# An antibody Fv against a bacterial DUF4926 protein

The starting design was an antibody Fv that laid its three heavy-chain CDRs across the strands and adjoining loops of a bacterial DUF4926 domain-containing protein, with the light chain touching one edge.

Target sequence: MKTLDVVALVKDCPEEGLRRGQVGTVVDAPSPGVYLVEFADIGGEPYAFLMAPETDLLVLHHRPALKVA

Starting design: VH: EVQLVESGGGLVQPGGSLRLSCAASGFTFDYKYMNWVRQAPGKGLEWVGEIKIKIQDYTTHYAESVKGRFTISRDDSKNSLYLQMNSLKTEDTAVYYCARAKYVESSGGHYGRVLDPWGQGTTVTVSS VL: DIVMTQTPLSLSVTPGQPASISCKSSQSLLDSKGRTGLNWVLQKPGQSPQRLIYEVSNRASGVPDRFSGSGSGTDFTLKISRVEAEDVGVYYCMQNLDGYTFGQGTKLEIK

Predicted structure:
């Protein structure tokens, strides 16, 4: 898991207004095992920002795996 | 609503021990680094230590003035932070605050680490 | 340890006048990622501390724009452009680069 990965939260964080399945982007890794994640709506507007352990984040692969030179 | 409530303060003799608690609510406690900060009567703020989260094996970091005497622990299932204070000295007399550490966005796409919120504090008096 | 030094330690200000507080660190607070871990914390009389400014110049939510922070490296300043009665309290600078370390505090009073 690295900066700019798209991730989904795998558990609820209701006090932060986030649910399991909420999608965000990794924006930093401040220490080993934790990531800063920005959650944005479909229009790209951020609505939440959370430090989360990597065990509660699932990397999403939505781009093609093939690279064309 | 985010809240931190300290308890367990009291009067203790030098060389004694005391255990403080901090009850947390209104946020995902197991995602946050937690801190103790103290304030001696008529004095400024002094950081005591920080505890990290489960994936980092609850690693702790202490101010030099309390190393070896104080131990920070947490129970994520109870949303609780603890400070075990041993070999207490008169210099440990203070109001003890718990404080949540979190990252917040700053200008220019950067981030800051802040202590927010702070609890109301609990008073420890070490005197013979 | 990073030592934080504030001046003045006490400040008495007529309402409506500006105030300025200096904070100096024993080493640069700029980290390798371009962040500067300098914060200001306010403790109002009889209250717990509360955050005021983070990363040198970013106001916390609800902090009026008459508060501004500036500085770089080892030298930092908090300014209040027009002091009001509710601004009384003790102001601390704080570094978060290596643990946390506070300045001695500056007590702001109204004349």
């Amino acid at each position: 898991m690295k900066t700019l990965d798209v991730v989904a939260l795998v558990k609820d964080c209701p006090e932060e207004g986030l649910r399991r399945g909420q999608v965000g982007t990794v924006v930093d890794a401040p220490s080993p095992g934790v990531y800063l994640v920005e959650f944005a709506d479909i229009g790209g507007e951020p609505y939440a920002f959370l430090m989360a352990p990597e065990t509660d984040l699932l990397v999403l692969h939505h781009r093609p795996a093939l690279k064309v030179a | 609503e985010v809240q931190l409530v300290e308890s367990g303060g009291g009067l203790v003799q030098p060389g004694g021990s005391l255990r403080l608690s901090c009850a947390a609510s209104g946020f995902t406690f197991d995602y946050k680094y937690m801190n103790w900060v103290r304030q001696a009567p008529g004095k400024g703020l002094e950081w005591v230590g920080e505890i990290k989260i489960k994936i980092q094996d609850y690693t702790t970091h202490y101010a030099e003035s309390v190393k070896g005497r104080f131990t920070i622990s947490r129970d994520d299932s109870k949303n609780s932070l603890y400070l075990q204070m041993n070999s207490l000295k008169t210099e440990d007399t203070a109001v003890y605050y718990c404080a949540r550490a979190k990252y917040v966005e700053s200008s220019g796409g950067h981030y800051g680490r802040v202590l927010d919120p702070w609890g109301q504090g609990t008073t420890v008096t070490v005197s013979s | 340890d990073i030592v934080m030094t504030q001046t003045p330690l006490s400040l008495s200000v007529t309402p409506g006048q500006p105030a300025s507080i200096s904070c100096k660190s024993s080493q640069s607070l700029l980290d390798s990622k371009g962040r500067t871990g300098l914060n200001w914390v306010l403790q109002k009389p009889g209250q717990s501390p509360q955050r005021l400014i983070y990363e040198v110049s970013n106001r916390a939510s609800g902090v009026p724009d008459r508060f501004s922070g500036s500085g770089s490296g080892t030298d930092f300043t908090l300014k209040i452009s027009r002091v009001e009665a509710e601004d009384v309290g003790v102001y601390y600078c704080m570094q978060n680069l290596d643990g946390y370390t506070f300045g001695q505090g500056t007590k702001l009073e109204i004349k």

HC and LC mark the binder's heavy and light chains, each numbered sequentially. CDR-H1 reached from target K11 and E16 across to D56, CDR-H2 sat beside target G33 and V34, and CDR-H3 covered the hydrophobic target residues L36, F49 and M51. LC K33 and LC R35 both formed salt bridges with target D28.

Every structure and outcome here was computed, and none was measured. Each mutant was built on, and compared with, the best design so far, called the incumbent.

## CDR-H1 and CDR-H3 on the target's strands

HC Y31G removed a tyrosine that rested against target K11, C13, L50, A52, P53 and D56 and hydrogen-bonded to D56. Once it was made, the predicted interaction was severely undermined. The mutant could not be placed reliably on the target. Glycine has no side chain to fill the ring's space, and it may also have loosened CDR-H1.

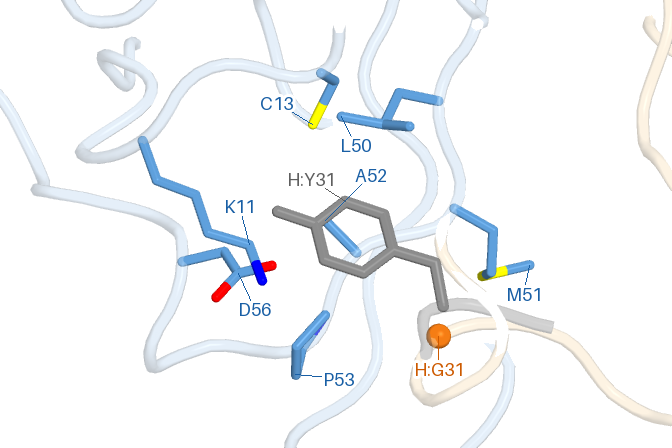
HC Y31G near target K11, C13, L50 and D56, with the old side chain gray, the new residue orange and target residues blue. In every panel, a dashed line is a polar contact in that particular model; only those that persist from model to model count as bonds in the text.

HC E105L replaced a CDR-H3 glutamate that touched target F49 and lay close to target E38. The result was likely a better binder, and it became the incumbent. Leucine kept the contact with F49 and added target P46. The gain probably came from removing repulsion between two acids while giving a nonpolar surface a nonpolar partner.

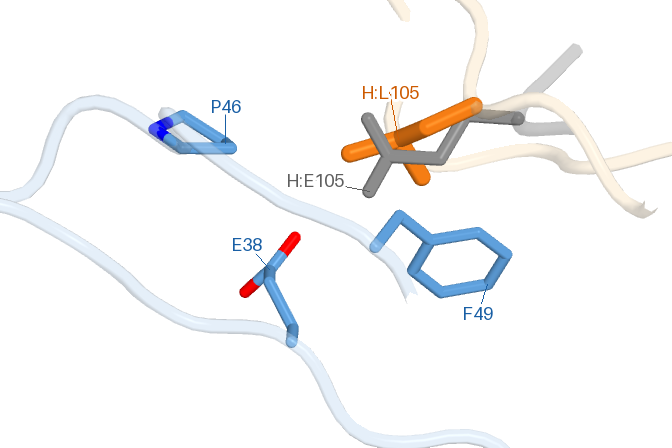
HC E105L beside target E38, P46 and F49.

## Polar contacts at target S31 and D28

HC Q56E put a charge on a CDR-H2 residue that, in the incumbent, hydrogen-bonded to target S31. Following this substitution, the Fv was predicted to bind more strongly, and the glutamate was carried forward. It kept the bond and also leaned on target V34, although HC Y33 lost its bond to S31 and HC I53 eased off V34. A carboxylate may be a better acceptor for the serine hydroxyl than an amide.

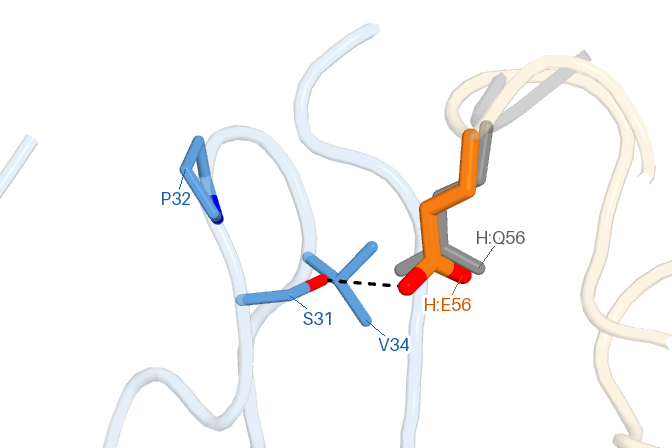
HC Q56E beside target S31, P32 and V34.

HC Y111F took the hydroxyl from a CDR-H3 tyrosine that hydrogen-bonded to target D28 and lay against D28, L36 and F49. Against the target, this made for a worse predicted binder. The ring still met L36 and F49 and picked up target V27, but it lost D28 altogether, suggesting that the hydroxyl was a useful anchor.

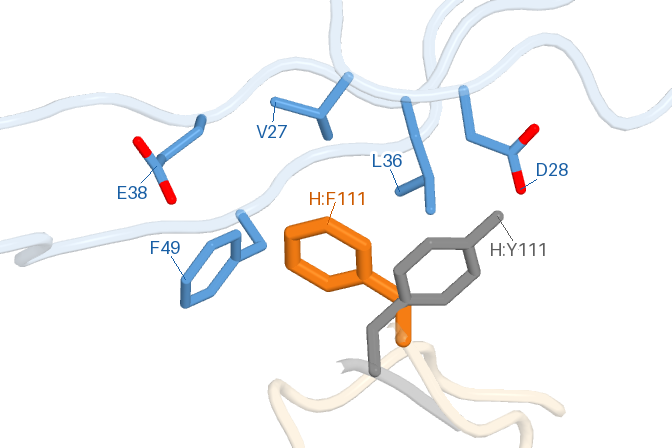
HC Y111F among target V27, D28, L36 and F49.

HC E56D shortened the glutamate that bonded to target S31 and touched V34. Given this substitution, the Fv was expected to bind far worse. Aspartate kept the bond but lost V34, and HC Y33 regained its bond to S31. Farther away, HC T28 traded a hydrogen bond with target E16 for one with E15, and HC Y31 left target C13. Reaching S31 with a shorter acid may have pulled the binder out of position.

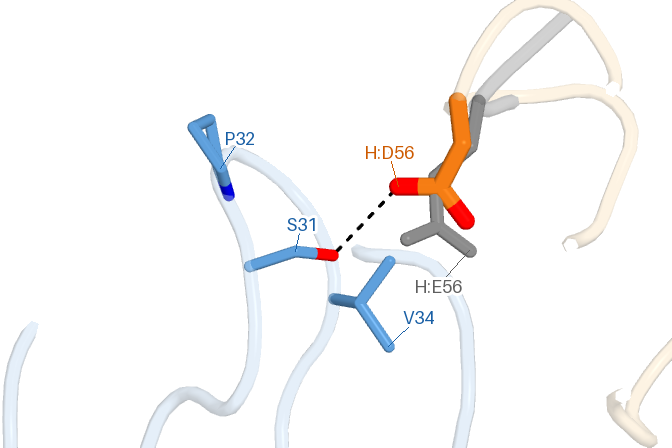
HC E56D beside target S31, P32 and V34.

## The patch at target L36 and the CDR-H2 rim

HC Y103M exchanged the CDR-H3 tyrosine lying across target L36, F49 and M51 for a flexible hydrophobic chain. Here was the deal with this mutant: it was predicted to bind far worse. Methionine held only L36. Being hydrophobic was apparently not enough where a broad, flat ring had spanned the patch.

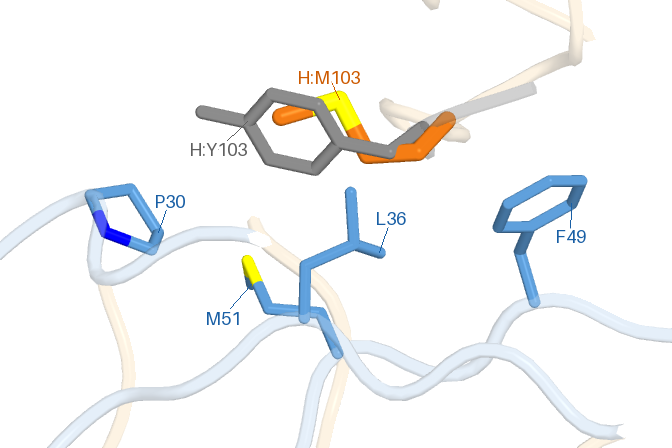
HC Y103M over target P30, L36, F49 and M51.

HC Y103A cut the same tyrosine, which covered target L36, F49 and M51, back to a methyl group. Once this was done, the modelled interaction was greatly weakened. Alanine touched just L36, while HC Y111 moved off target D28 to meet V27 and hydrogen-bond to E38. That rearrangement evidently could not make up for the missing ring.

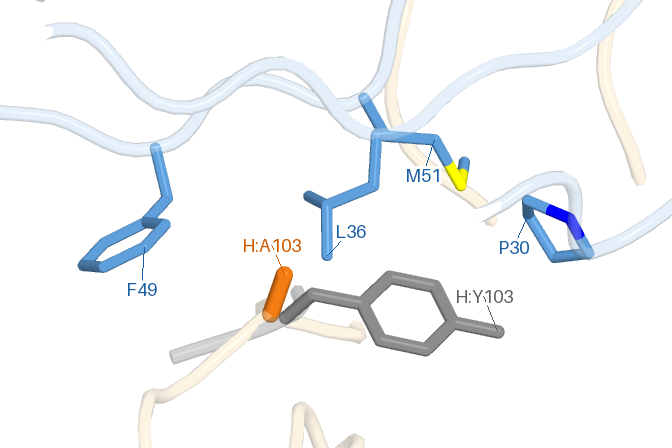
HC Y103A over target P30, L36, F49 and M51.

HC I55V trimmed one carbon from a CDR-H2 isoleucine resting on target G33 and P53. This mutant was likely on par with the incumbent, which stayed in place. Valine reached the same two residues, so the extra carbon seemed to contribute little.

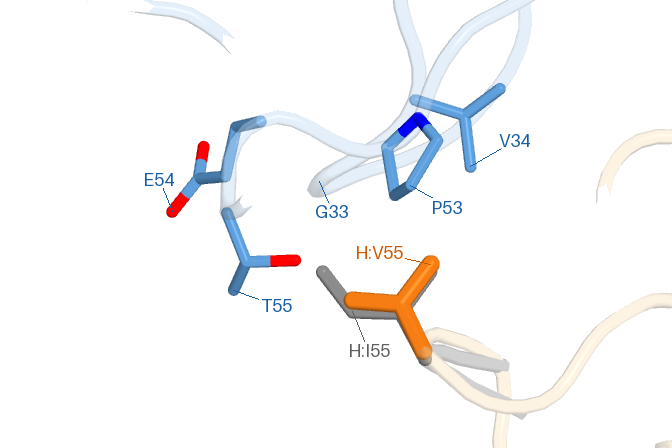
HC I55V near target G33, P53 and E54.

HC Y111R put a long, positive side chain in place of the tyrosine that bonded to target D28 and touched L36 and F49. Following the change, predicted binding was weaker. Arginine formed a salt bridge with target E38 and lay along V27, L36 and F49, but it missed D28, and HC Y103 came off F49. Both replacements at HC 111 gave up D28, which suggests that this contact was worth more than the ones they gained.

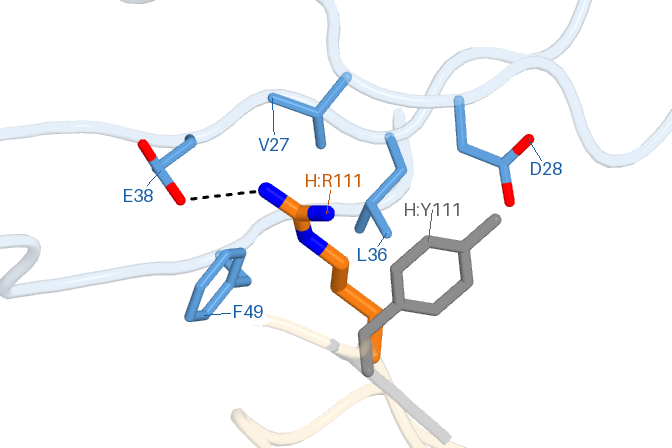
HC Y111R among target V27, D28, L36, E38 and F49.

## Heavy-chain loops near target M51 and E15

HC Y33H swapped a CDR-H1 tyrosine touching target M51 for a smaller, more polar ring. Against the target, that made for a worse binder in the prediction. Histidine still touched M51, so the contacts did not explain the drop.

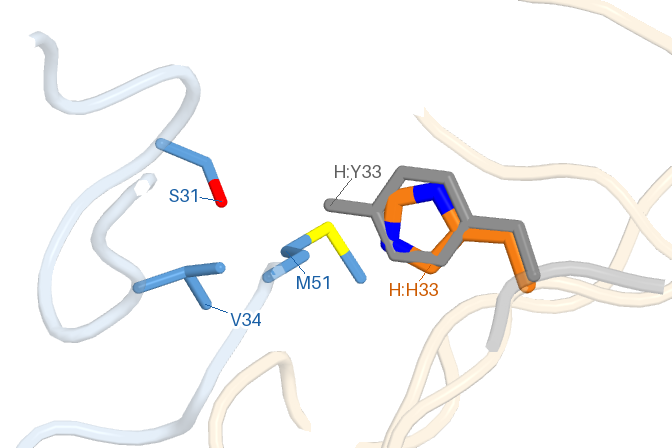
HC Y33H near target S31, V34 and M51.

HC G26P placed a rigid proline at the start of CDR-H1, where glycine had only grazed target E15. Given this substitution, the Fv was expected to bind about the same, and the incumbent was retained. Proline made no lasting contact, though HC T28 gained a hydrogen bond to E15. The position was probably too peripheral for the change to matter much.

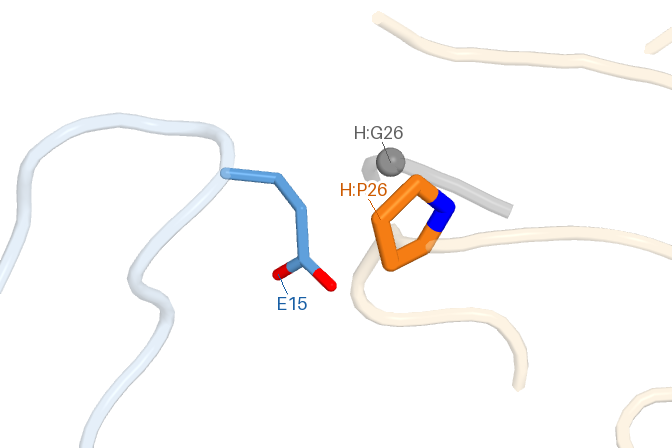
HC G26P near target E15.

HC I53Q introduced an amide where a CDR-H2 isoleucine had brushed target V34 and M51. The verdict on this mutant was weaker predicted binding. Glutamine settled against V34 and hydrogen-bonded to the backbone of M51, while HC Y103 lost target F49. That loss, or the cost of stripping water from an amide in nonpolar surroundings, may have outweighed the new contacts.

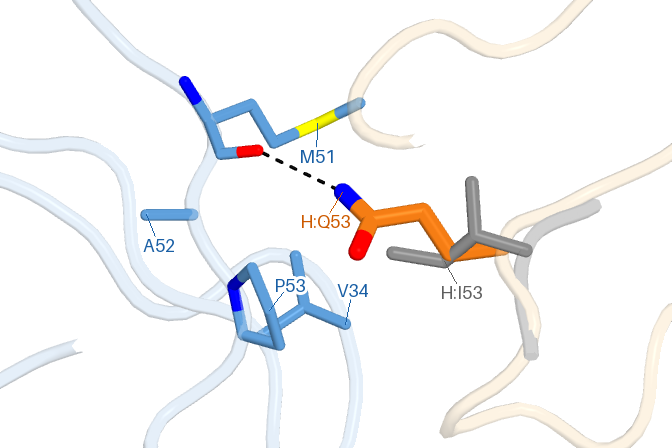
HC I53Q near target V34, M51, A52 and P53.

HC Y103V set a short, branched side chain where tyrosine had spanned target L36, F49 and M51. Once it was in place, the computed interaction was badly undermined. Valine reached L36 and F49 but not M51, and HC E56 drew against target S31. Even this partial coverage seemed a poor replacement for an aromatic face.

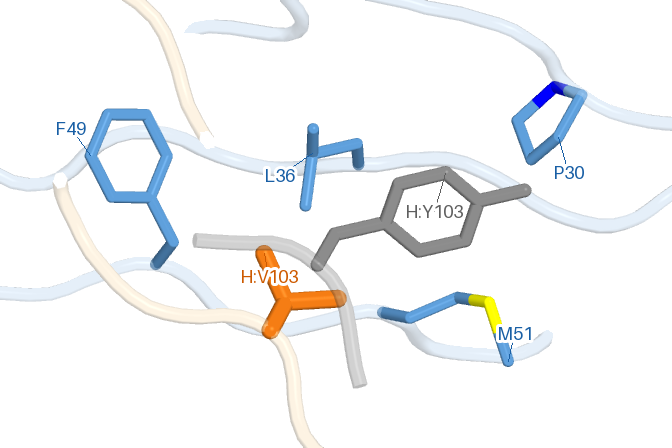
HC Y103V over target P30, L36, F49 and M51.

HC I53P replaced the isoleucine that skimmed target V34 and M51 with proline. This was likely a far poorer binder than the incumbent. No dependable bound arrangement emerged, leaving no new contacts to read. Proline restricts the backbone and lacks an amide hydrogen, so it may have distorted CDR-H2.

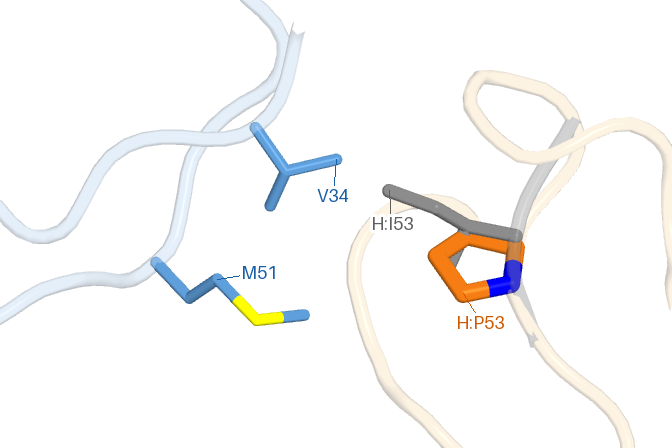
HC I53P laid onto the incumbent's pose, beside target V34 and M51.

HC Y103G removed the whole side chain that lay on target L36, F49 and M51. Following this substitution, the Fv was predicted to bind far more weakly, and its position on the target became uncertain. Glycine presumably left the patch uncovered while making CDR-H3 more flexible.

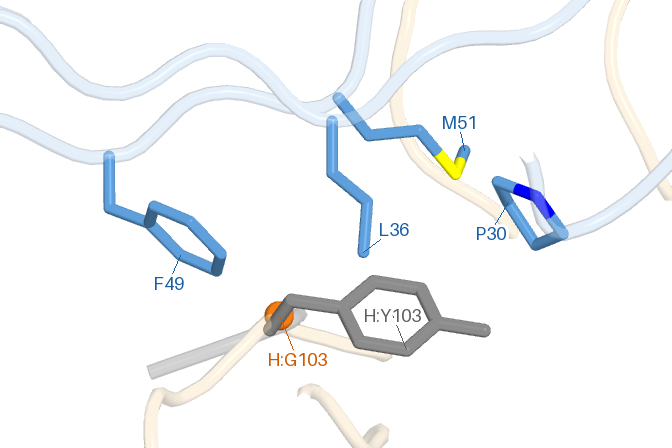
HC Y103G laid onto the incumbent's pose, over target P30, L36, F49 and M51.

HC Y33V traded the tyrosine against target M51 for a small aliphatic residue. Against the target, this made for a much worse predicted binder. Valine found no stable contact, and the effects spread along CDR-H1. HC D30 lost its salt bridge to target K11, HC Y31 left target A52, and HC T28 switched a hydrogen bond from target E16 to E15. Since histidine had cost less, a ring here may help seat the loop.

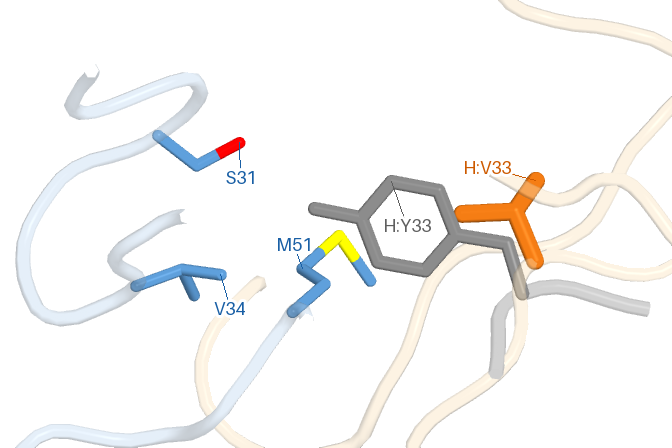
HC Y33V near target S31, V34 and M51.

## CDR-H2 and CDR-H1 from target V34 to D56

HC I53L moved the branch point of the side chain that lightly touched target V34 and M51. Given leucine here, the Fv was expected to bind better, and this mutant became the incumbent. Leucine made fuller contact with both residues. Branching farther from the backbone probably let it fill the space without glutamine's polarity or proline's constraint.

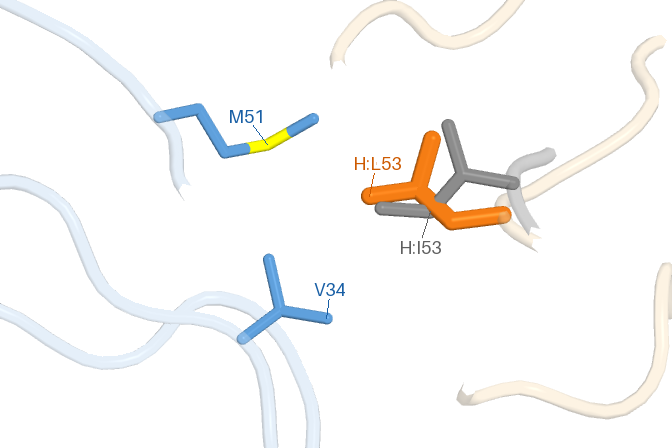
HC I53L beside target V34 and M51.

HC Y31F removed the hydroxyl from the tyrosine that hydrogen-bonded to target D56 and nestled among C13, L50, A52, P53 and D56. The upshot for this mutant was worse predicted binding. The ring kept target A52 and P53 but left C13, L50 and D56 for V34 and M51. HC K32 lost its salt bridge to target E16, HC I55 left target P53, and HC Y103 left target P30. New contacts from HC T28 to target E15 and HC L105 to target Y47 did not compensate. The hydroxyl probably held the ring, and the binder around it, in register.

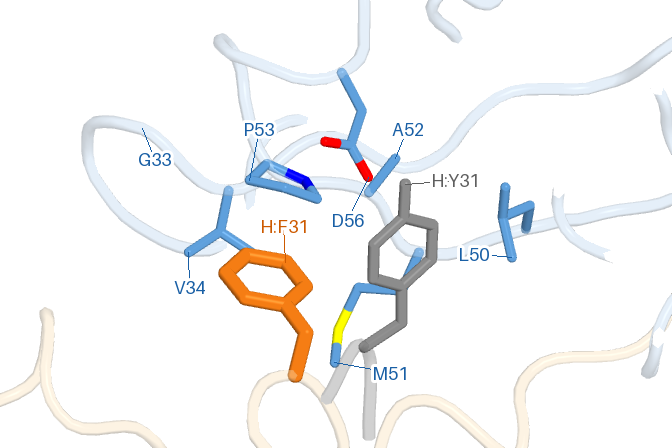
HC Y31F among target V34, L50, M51, A52, P53 and D56.

## The interface as a whole

The best design carried HC E105L, HC Q56E and HC I53L. It was predicted to bind far better than the starting design, and its interface was modelled with confidence.

Final design: VH: EVQLVESGGGLVQPGGSLRLSCAASGFTFDYKYMNWVRQAPGKGLEWVGEIKLKIEDYTTHYAESVKGRFTISRDDSKNSLYLQMNSLKTEDTAVYYCARAKYVLSSGGHYGRVLDPWGQGTTVTVSS VL: DIVMTQTPLSLSVTPGQPASISCKSSQSLLDSKGRTGLNWVLQKPGQSPQRLIYEVSNRASGVPDRFSGSGSGTDFTLKISRVEAEDVGVYYCMQNLDGYTFGQGTKLEIK

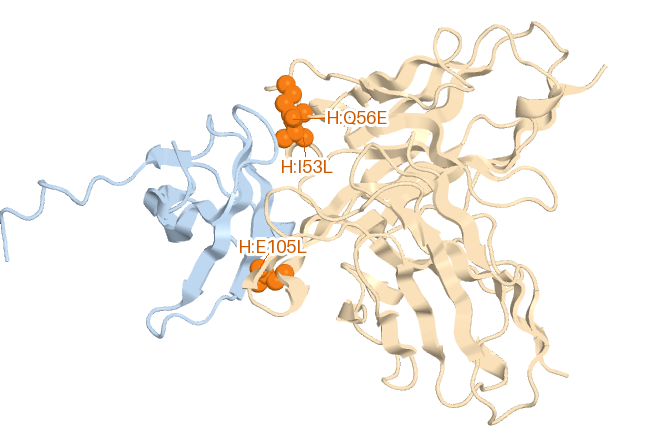
The final complex, with the target pale blue, the binder pale orange and the side chains of HC L53, E56 and L105 as orange spheres.

The predictions favored an interface built on four tyrosines. HC Y103 spread over target P30, L36, F49 and M51, and HC Y33 met M51. HC Y31 and HC Y111 combined packing with hydrogen bonds to target D56 and D28, respectively, and phenylalanine fell short at both.

Around them, the predictions favored leucine at HC 105 against target P46 and F49, leucine at HC 53 against target V34 and M51, and glutamate at HC 56, long enough to reach both target S31 and V34. Valine at HC 55 and proline at HC 26 were tolerated. The salt bridges from HC K32 to target E16 and from LC K33 and LC R35 to target D28 remained in the final design, though those residues were never varied.

The choices to avoid, by these predictions, were shrinking the tyrosines, leaving an acid beside target E38, shortening the acid at HC 56, and putting glutamine or proline at HC 53. A new hydrogen bond or salt bridge was no guarantee of better predicted binding when existing contacts were lost along the way.